Client: The target, a carboxypeptidase regulatory-like domain-containing protein from Planctomycetales, has this sequence: MIRQIPGRVAMSAIAAFVCAVGFGCKDNGPKNYRVSGTVTYDGKPAKRGFITFEPDFEKGNSGPGGGCEIHDGAYSTPPGKGVVGGAYKVKIVAFDGIATTQSGEDLVDGKPLFPPFHTAIEFPPHDTTSDFDVPLKPR

The starting design is an 85-residue minibinder: QSEFFKKLFNATPEEFVELIREKLEEKMSQEEFFNLYQQLLSRSFIEELSKKYGKEEAEKIIKDAKKGLKKKMPNVFKFLFPDEQ

Modelled complex:
């Protein structure tokens, strides 16, 4: 059953305001807010990758997860893939964008720029810009 | 990618298994691998599947999908999800 615009998985989360259809849903839950910004590694853009935002349930955030691709050091969450405010765990993976083969596997996005990076952030309940700079060496 | 996830969201359990099997037969980029595996770890995704299929069926389908992905790109998996074993 096709109930949404093709290629918009995040629109399913927005269409989950369909639970509002039965209630007239002015007050059904917080709005999913856009997060956008840059991802750098030692001051250089992360050419390809993915950033994820996982709500920190232990700190009282029961919202949905979000995330999006990183392109040319920039990311912007599509509708429904952002945040609802509160505490989040962030995971970033990134690649140099130069297709290669390693250990018999084709790495079409290129070699990893760093081990998976984890951090935490508190997001406000509105659209926001957040830039991440991944340290050159772990400490 | 977008068409794949659209089909996956609308799938029956049997269709879900077949969609994963077909995806595992294709070449997969690291971004595609990460996105799919990370989705299978997502609390909200797991809860949605559990509502649609029942908890036991959803857990089985997700476990099998994870296993297939790990076998498909073991070195990519080891690097991107080191805490998953």
């Amino acid at each position: 059953m096709i109930r949404q615009i093709p290629g918009r998985v995040a629109m399913s989360a927005i269409a989950a305001f369909v639970c509002a259809v039965g209630f007239g849903c002015k007050d059904n839950g917080p709005k999913n807010y856009r997060v956008s910004g840059t991802v750098t590694y030692d001051g250089k853009p992360a050419k390809r990758g993915f950033i994820t935002f996982e709500p920190d349930f232990e700190k009282g955030n029961s919202g949905p997860g979000g995330g999006c691709e990183i392109h040319d050091g920039a990311y912007s969450t599509p509708p429904g893939k952002g945040v609802v405010g509160g505490a989040y765990k962030v995971k970033i993976v990134a690649f140099d964008g130069i297709a290669t083969t390693q250990s018999g596997e084709d790495l079409v996005d290129g070699k990893p720029l760093f081990p998976p990076f984890h951090t935490a952030i508190e997001f406000p309940p509105h659209d926001t810009t957040s830039d991440f700079d991944v340290p050159l060496k772990p400490r | 990618q977008s068409e794949f996830f659209k089909k996956l969201f609308n799938a029956t359990p049997e269709e879900f298994v077949e969609l994963i099997r077909e995806k595992l037969e294709e070449k997969m980029s690291q971004e595609e691998f990460f996105n799919l595996y990370q989705q299978l770890l997502s609390r909200s995704f797991i809860e949605e599947l559990s509502k649609k299929y029942g908890k036991e069926e959803a857990e089985k389908i997700i476990k099998d999908a994870k296993k297939g992905l790990k076998k498909k790109m073991p070195n990519v998996f080891k690097f991107l999800f080191p805490d998953e074993q």

Where do they meet?

Consultant: On a face of target strands carrying F50, T52, K91, V93 and F95, and along the neighboring stretch from E105 to P116. The binder's helix 3 lies against the strands and reaches target D109, while helix 6 meets E105, V93, F95 and nearby prolines. All structures and binding effects here are computed, and none has been tested experimentally.

Client: With the starting design as the baseline, what does N75L do in helix 6?

Consultant: Predicted affinity decreases. Leucine keeps the asparagine's contact and backbone hydrogen bond with target E105, and adds contact with Q102. But the binder shifts: its F79 leaves target P115 and P116, and its L80 loses a backbone hydrogen bond to K91. Those losses may outweigh the local gain.

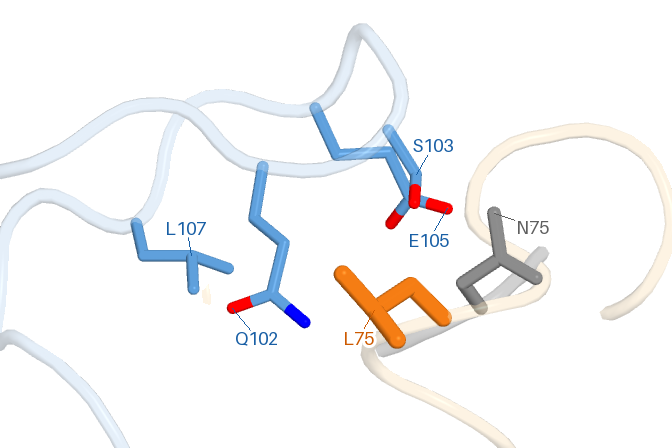
N75L near target Q102, S103, E105 and L107, with the old side chain gray, the new one orange and target residues blue. Here and below, any dashes link polar atoms that lie close in one sampled model; the text counts only contacts that most of the models share.

Client: And Q38L, in helix 3?

Consultant: Predicted affinity decreases sharply. The glutamine only grazes target T52 and K91, yet with leucine the model finds no reliable binding arrangement. A nonpolar group may sit poorly beside that hydroxyl and amine, though such light contacts hardly explain so large an effect.

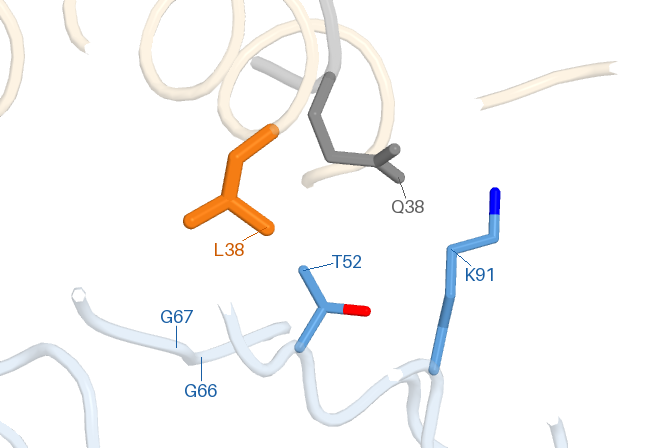
Q38L with target T52, G66, G67 and K91.

Client: What about R43M, in helix 4?

Consultant: It decreases predicted affinity. Arginine rests against target F57, where its flat, charged end could suit the aromatic ring. Methionine loses that contact and merely brushes target M11 and S12 as the binder moves.

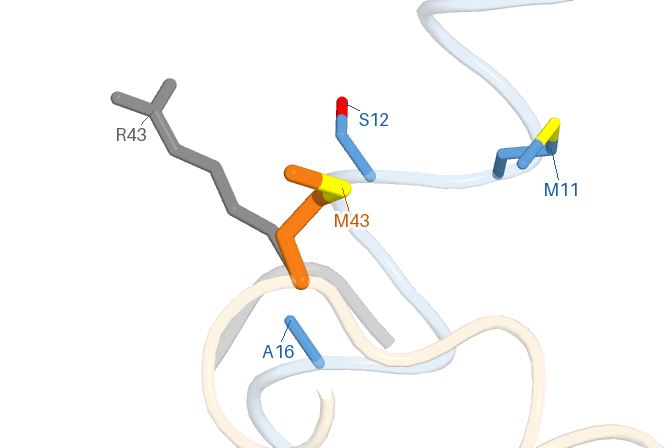
R43M near target M11, S12 and A16, with the old binder overlaid on the new placement.

Client: How does E31A fare, in helix 3?

Consultant: Predicted affinity increases. The glutamate touches target G49, F95 and D109 and hydrogen-bonds to the G49 backbone, but its negative charge sits close to E69 and D109. Alanine keeps just the backbone hydrogen bond to D109, while binder S29 gains contact with target V108. Relief from repulsion probably outweighs the lost contacts. E31A joins the baseline.

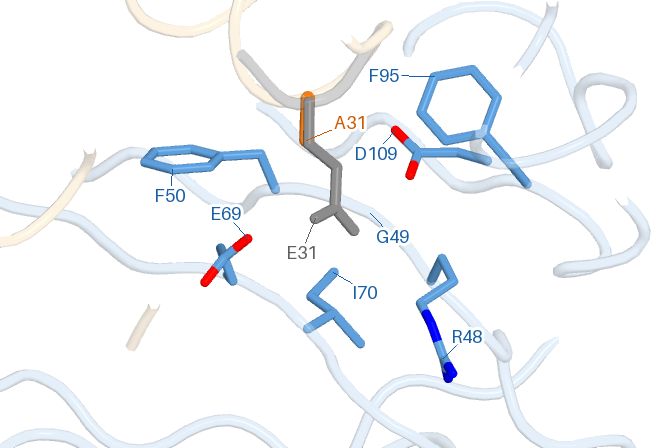
E31A among target R48, G49, F50, E69, I70, F95 and D109.

Client: What happens with V76L, in helix 6?

Consultant: This step brings a decrease in predicted affinity. Either residue bonds to target E105 through its backbone. Binder M73 gains contact with E105, but binder F5 and S29 lose target F50 and V108, respectively. The larger side chain may disturb how the binder seats.

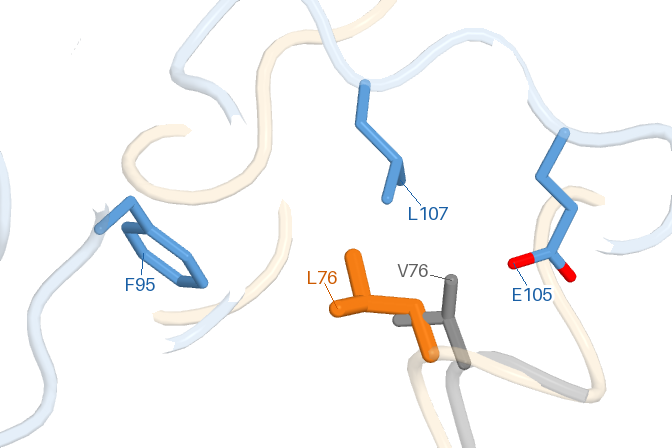
V76L beside target F95, E105 and L107.

Client: And Q1H, at the binder's N terminus?

Consultant: Predicted affinity is about the same. Glutamine skims target C68, E69, S76 and P78; histidine skims only E69, with the binder somewhat repositioned. Neither seems to contribute much, and the baseline keeps Q1.

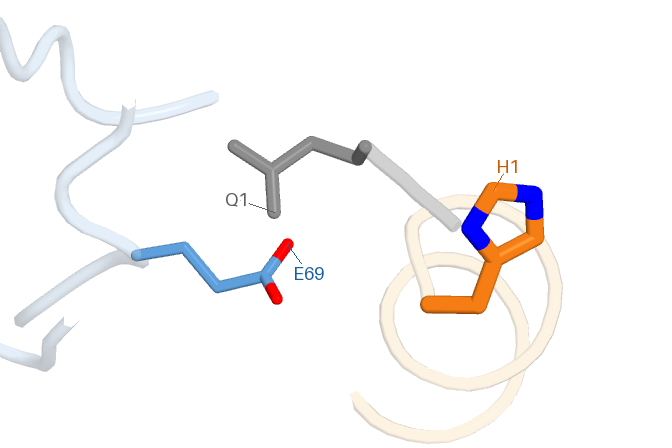
Q1H near target E69, with the old binder overlaid on the new placement.

Client: What does L80K do in helix 6?

Consultant: It causes a large decrease in predicted affinity. Leucine nestles against target V93 and F95, whereas the lysine variant has no dependable modeled placement. The likely cost is putting a charge on a hydrophobic patch, where it would shed water with little compensation.

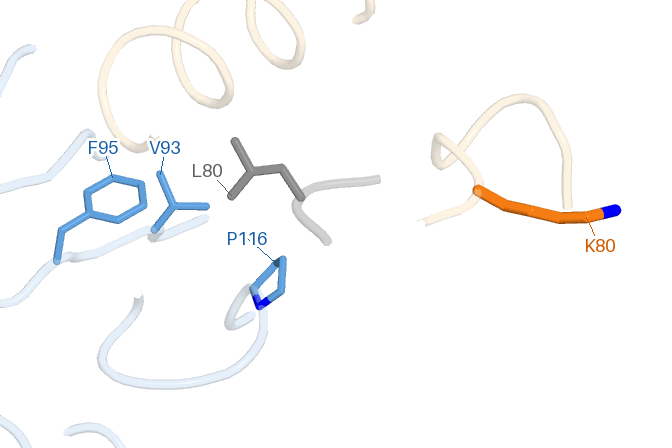
L80K by target V93, F95 and P116, with the variant overlaid on the earlier design's placement.

Client: How about Q30Y, in helix 3?

Consultant: Predicted affinity decreases steeply. Glutamine lies against target F95, L107 and D109, and its side chain hydrogen-bonds to the backbone of V108, D109 and G110. Tyrosine retains contact with F95 and L107 and the bond from its own backbone to D109, but loses those side-chain bonds. Binder F9 also leaves target P78. A bulky ring apparently cannot replace the amide.

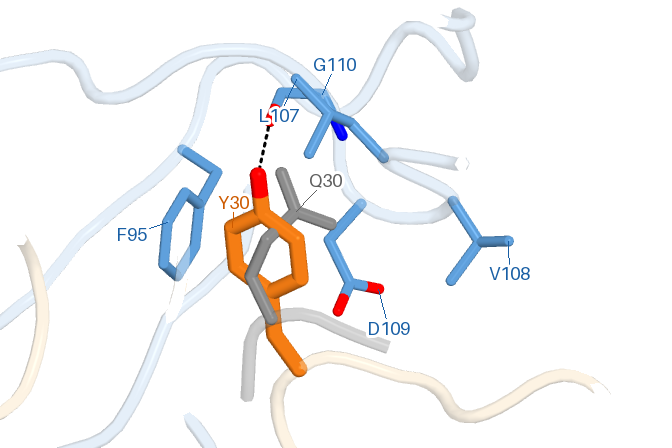
Q30Y with target F95, L107, V108, D109 and G110.

Client: And Q30N at the same position?

Consultant: Here too the decrease in predicted affinity is large. Asparagine still bonds to the backbone of target V108, D109 and G110 and touches L107, but loses the contact with F95 and D109, and its own backbone bonds to D106 instead of D109. Helix 6 gains contacts with target E105 while its F79 leaves P116. The shorter amide may keep its bonds at the expense of the surrounding fit.

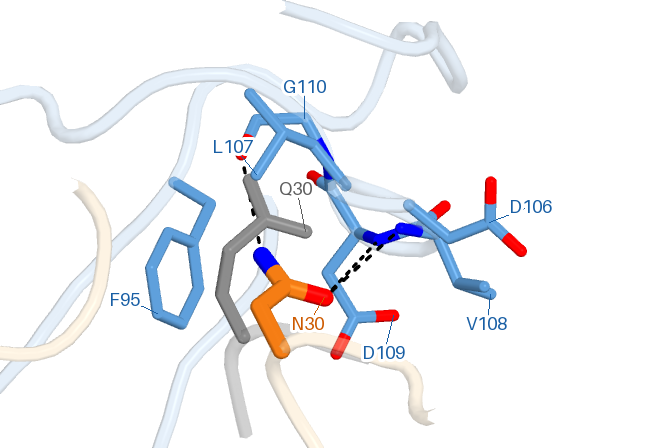
Q30N with target F95, D106, L107, V108, D109 and G110.

Client: What comes of F9Y, in helix 1?

Consultant: An increase in predicted affinity. Phenylalanine contacts target F50, P78 and K81, while tyrosine in this model only brushes K81, so the contacts do not explain the gain. Tyrosine does keep the ring and add a hydroxyl capable of hydrogen bonding. The baseline now carries F9Y/E31A.

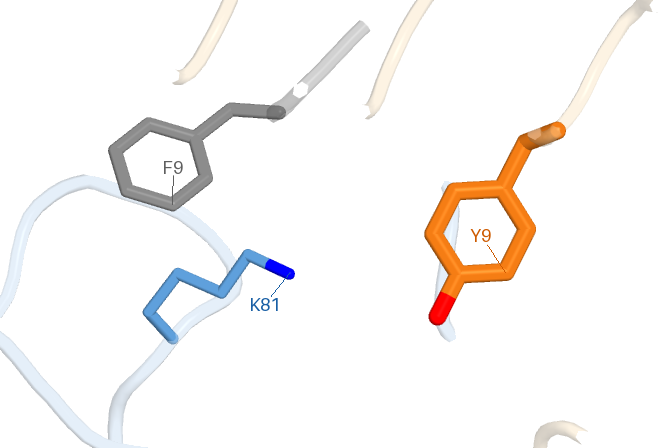
F9Y near target K81, with the old binder overlaid on the new placement.

Client: What about V76A, back in helix 6?

Consultant: Predicted affinity holds roughly steady. The backbone bond to target E105 persists, and binder N75 adds a side-chain hydrogen bond to E105. Taken with the leucine result, this suggests the position works through its backbone and tolerates trimming better than enlargement. V76 stays.

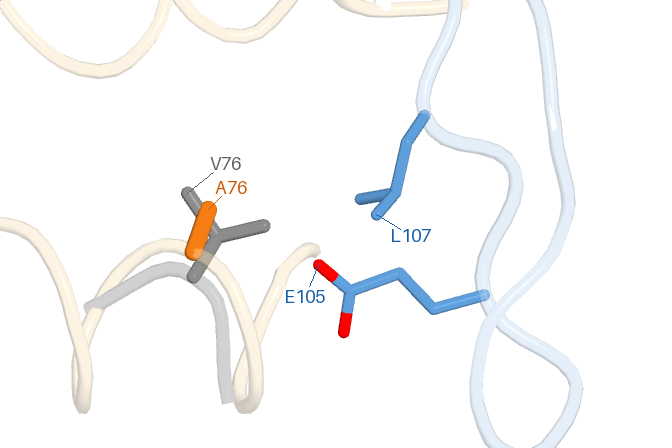
V76A beside target E105 and L107.

Client: And L41N, in helix 3?

Consultant: That change increases predicted affinity. Neither residue makes lasting contact with the target, so the contacts offer no explanation; an indirect effect on the binder's shape is possible. The baseline becomes F9Y/E31A/L41N.

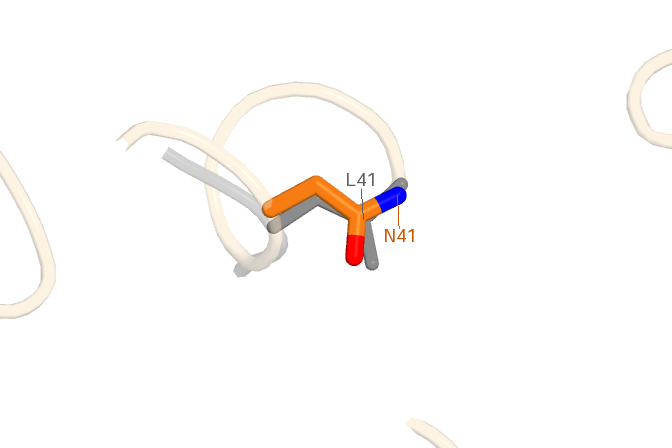
L41N, with no target residue close enough to be drawn.

Client: How does P82L fare, in the binder's C-terminal loop?

Consultant: Predicted affinity decreases substantially. Neither residue holds a steady target contact, but the interface changes elsewhere. Binder A31, L80 and D83 gain interactions with target E69, K91 and H118, respectively, while binder F5 loses F50 and E69, and Y9 loses the contact it makes with C68 in the baseline. Proline's rigidity may help keep the binder in a suitable shape.

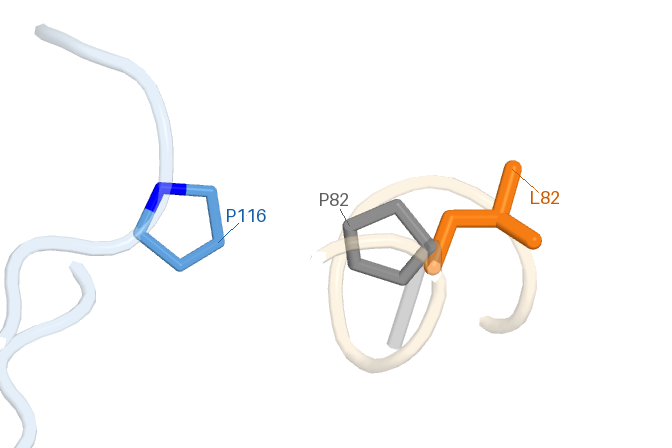
P82L near target P116.

Client: What does Q38H do?

Consultant: It leaves predicted affinity essentially unchanged. In the current baseline, glutamine touches target T52 and hydrogen-bonds to K91. Histidine keeps only the T52 contact, and binder A31 gains one with target G49. The K91 bond thus looks dispensable, and polarity may be what separates histidine from leucine here. Q38 is retained.

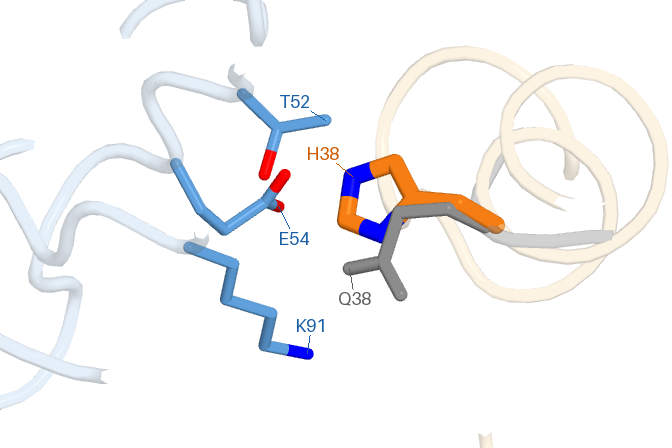
Q38H with target T52, E54 and K91.

Client: And Q30N, now on this baseline?

Consultant: Predicted affinity decreases, though less severely than before. This time asparagine reproduces glutamine's contacts and hydrogen bonds. Binder N75 and L80 gain bonds to target E105 and K91, while binder K27 loses contact with V108. The contacts do not clearly explain the decline, but a shorter side chain may make the same bonds with poorer geometry.

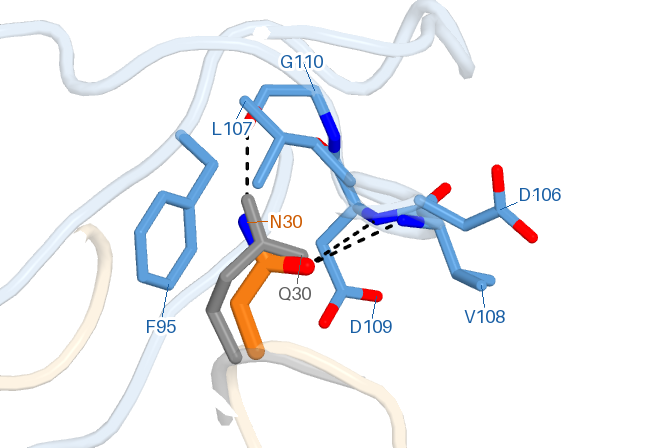
Q30N on the updated baseline, with target F95, D106, L107, V108, D109 and G110.

Client: What happens with F79A, in helix 6?

Consultant: There is little difference in predicted affinity. The ring lies against target P112, P115 and P116, whereas alanine scarcely reaches P116. Binder S42 gains a hydrogen bond to target E54, and binder K27 loses V108. Aromatic rings often suit prolines, but this contact seems expendable or compensated. The baseline keeps F79.

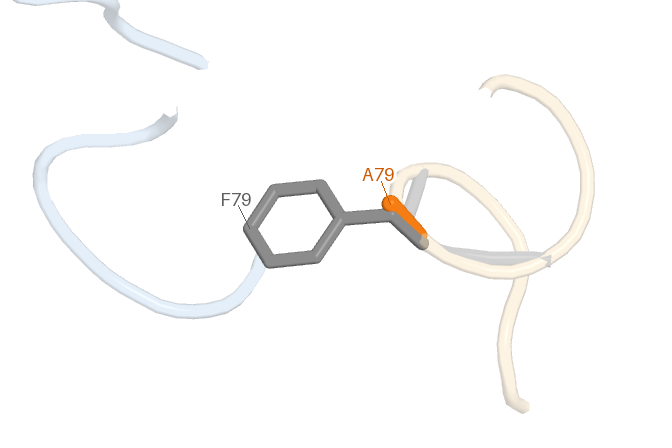
F79A, with the old binder overlaid on the new placement and no target residue close enough to be drawn.

Client: How about Q30H?

Consultant: The decrease in predicted affinity is large. Histidine still touches target F95, L107 and D109, but its side chain bonds only to the G110 backbone. Binder N75 gains bonds to target Q102 and E105, while binder Y9, S29 and A31 lose interactions with C68, V108 and D109, respectively. A polar ring seemingly cannot match the amide's bonding pattern.

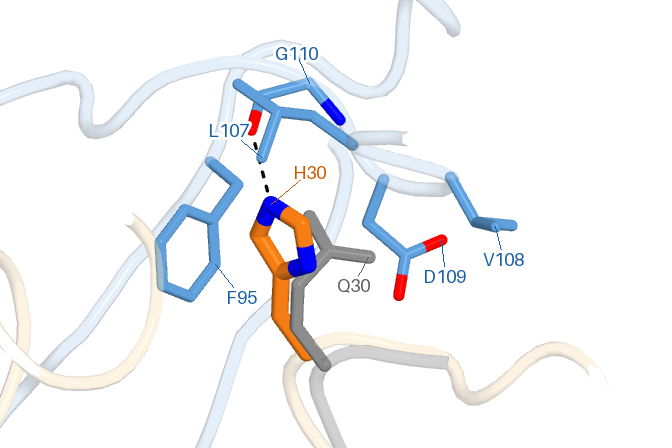
Q30H with target F95, L107, V108, D109 and G110, the old binder overlaid on the new placement.

Client: And S42R, in the loop after helix 3?

Consultant: Predicted affinity stays about level. Serine has no persistent target contact, while arginine forms a salt bridge with E54, touches G65 and bonds to the G66 backbone. Binder Q38 also reaches target E54, and A31 reaches F50. The cost of desolvating and immobilizing arginine may cancel these gains. S42 stays.

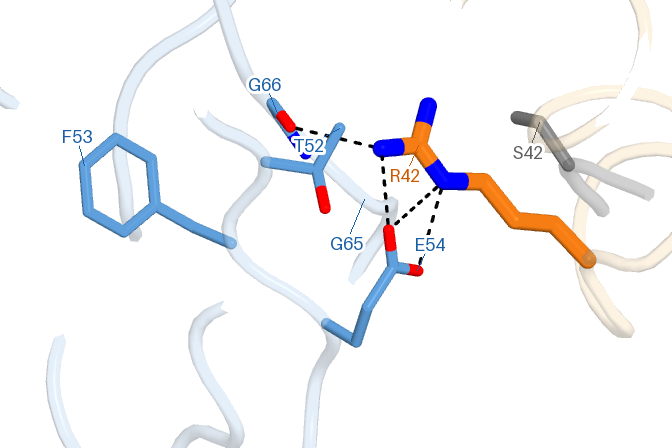
S42R with target T52, F53, E54, G65 and G66.

Client: What does Q30L do?

Consultant: Predicted affinity decreases greatly. Leucine keeps contact with target F95 and L107 but makes none of glutamine's hydrogen bonds. The binder shifts, its F5 and Y9 lose target E69, and Y9 also leaves C68, although binder P82 gains P116. Hydrophobic contact alone appears insufficient here.

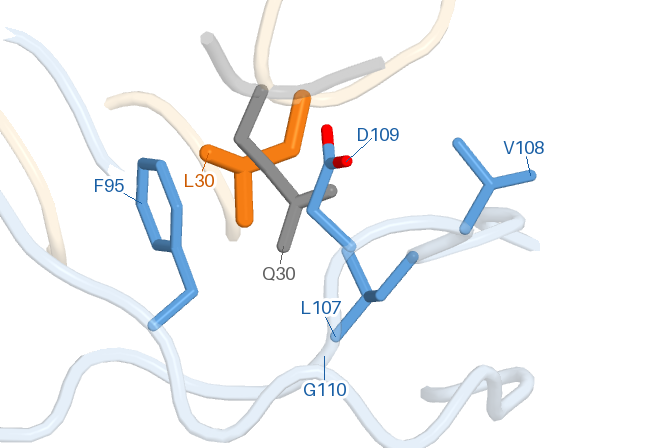
Q30L with target F95, L107, V108, D109 and G110.

Client: Which design is best overall?

Consultant: The one carrying F9Y/E31A/L41N, with a large increase in predicted affinity over the start and a confidently modeled interface. Its sequence is: QSEFFKKLYNATPEEFVELIREKLEEKMSQAEFFNLYQQLNSRSFIEELSKKYGKEEAEKIIKDAKKGLKKKMPNVFKFLFPDEQ

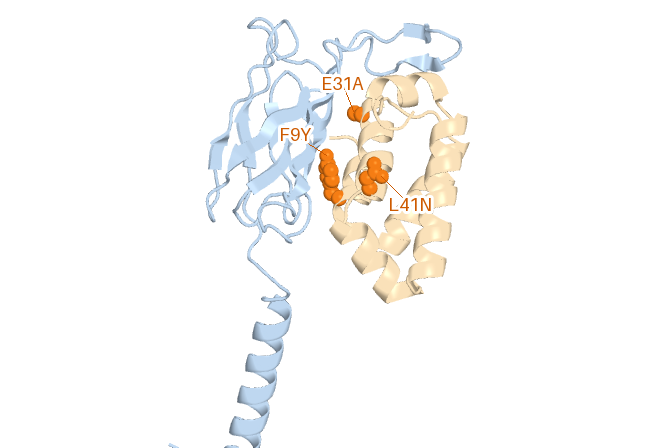
The final complex, with the target pale blue, the binder pale orange and the side chains that differ from the start as orange spheres.

Client: So what does this target want from a binder?

Consultant: Above all, the predictions favor glutamine at binder position 30, whose amide bonds to the backbone of target V108, D109 and G110 while the side chain rests against F95 and L107. They favor hydrophobic L80 against target V93 and F95, and arginine over methionine at 43, beside F57. Tyrosine is preferred at 9, where in the final model it meets target F50, C68, P78 and K81 and bonds to the E69 backbone.

They also favor small, uncharged alanine at 31, near acidic target E69 and D109, a polar residue at 38, asparagine at 75, and valine or alanine at 76. Binder N41 and P82 are preferred despite lacking steady contacts. Binder F34 on the target strands and the salt bridge from binder K27 to target D106 persist, but no step probes them.

The models argue against replacing Q30, putting glutamate at 31 or lysine at 80, and introducing leucine at 38, 75, 76 or 82. Extra contacts alone, as with S42R, need not increase predicted affinity.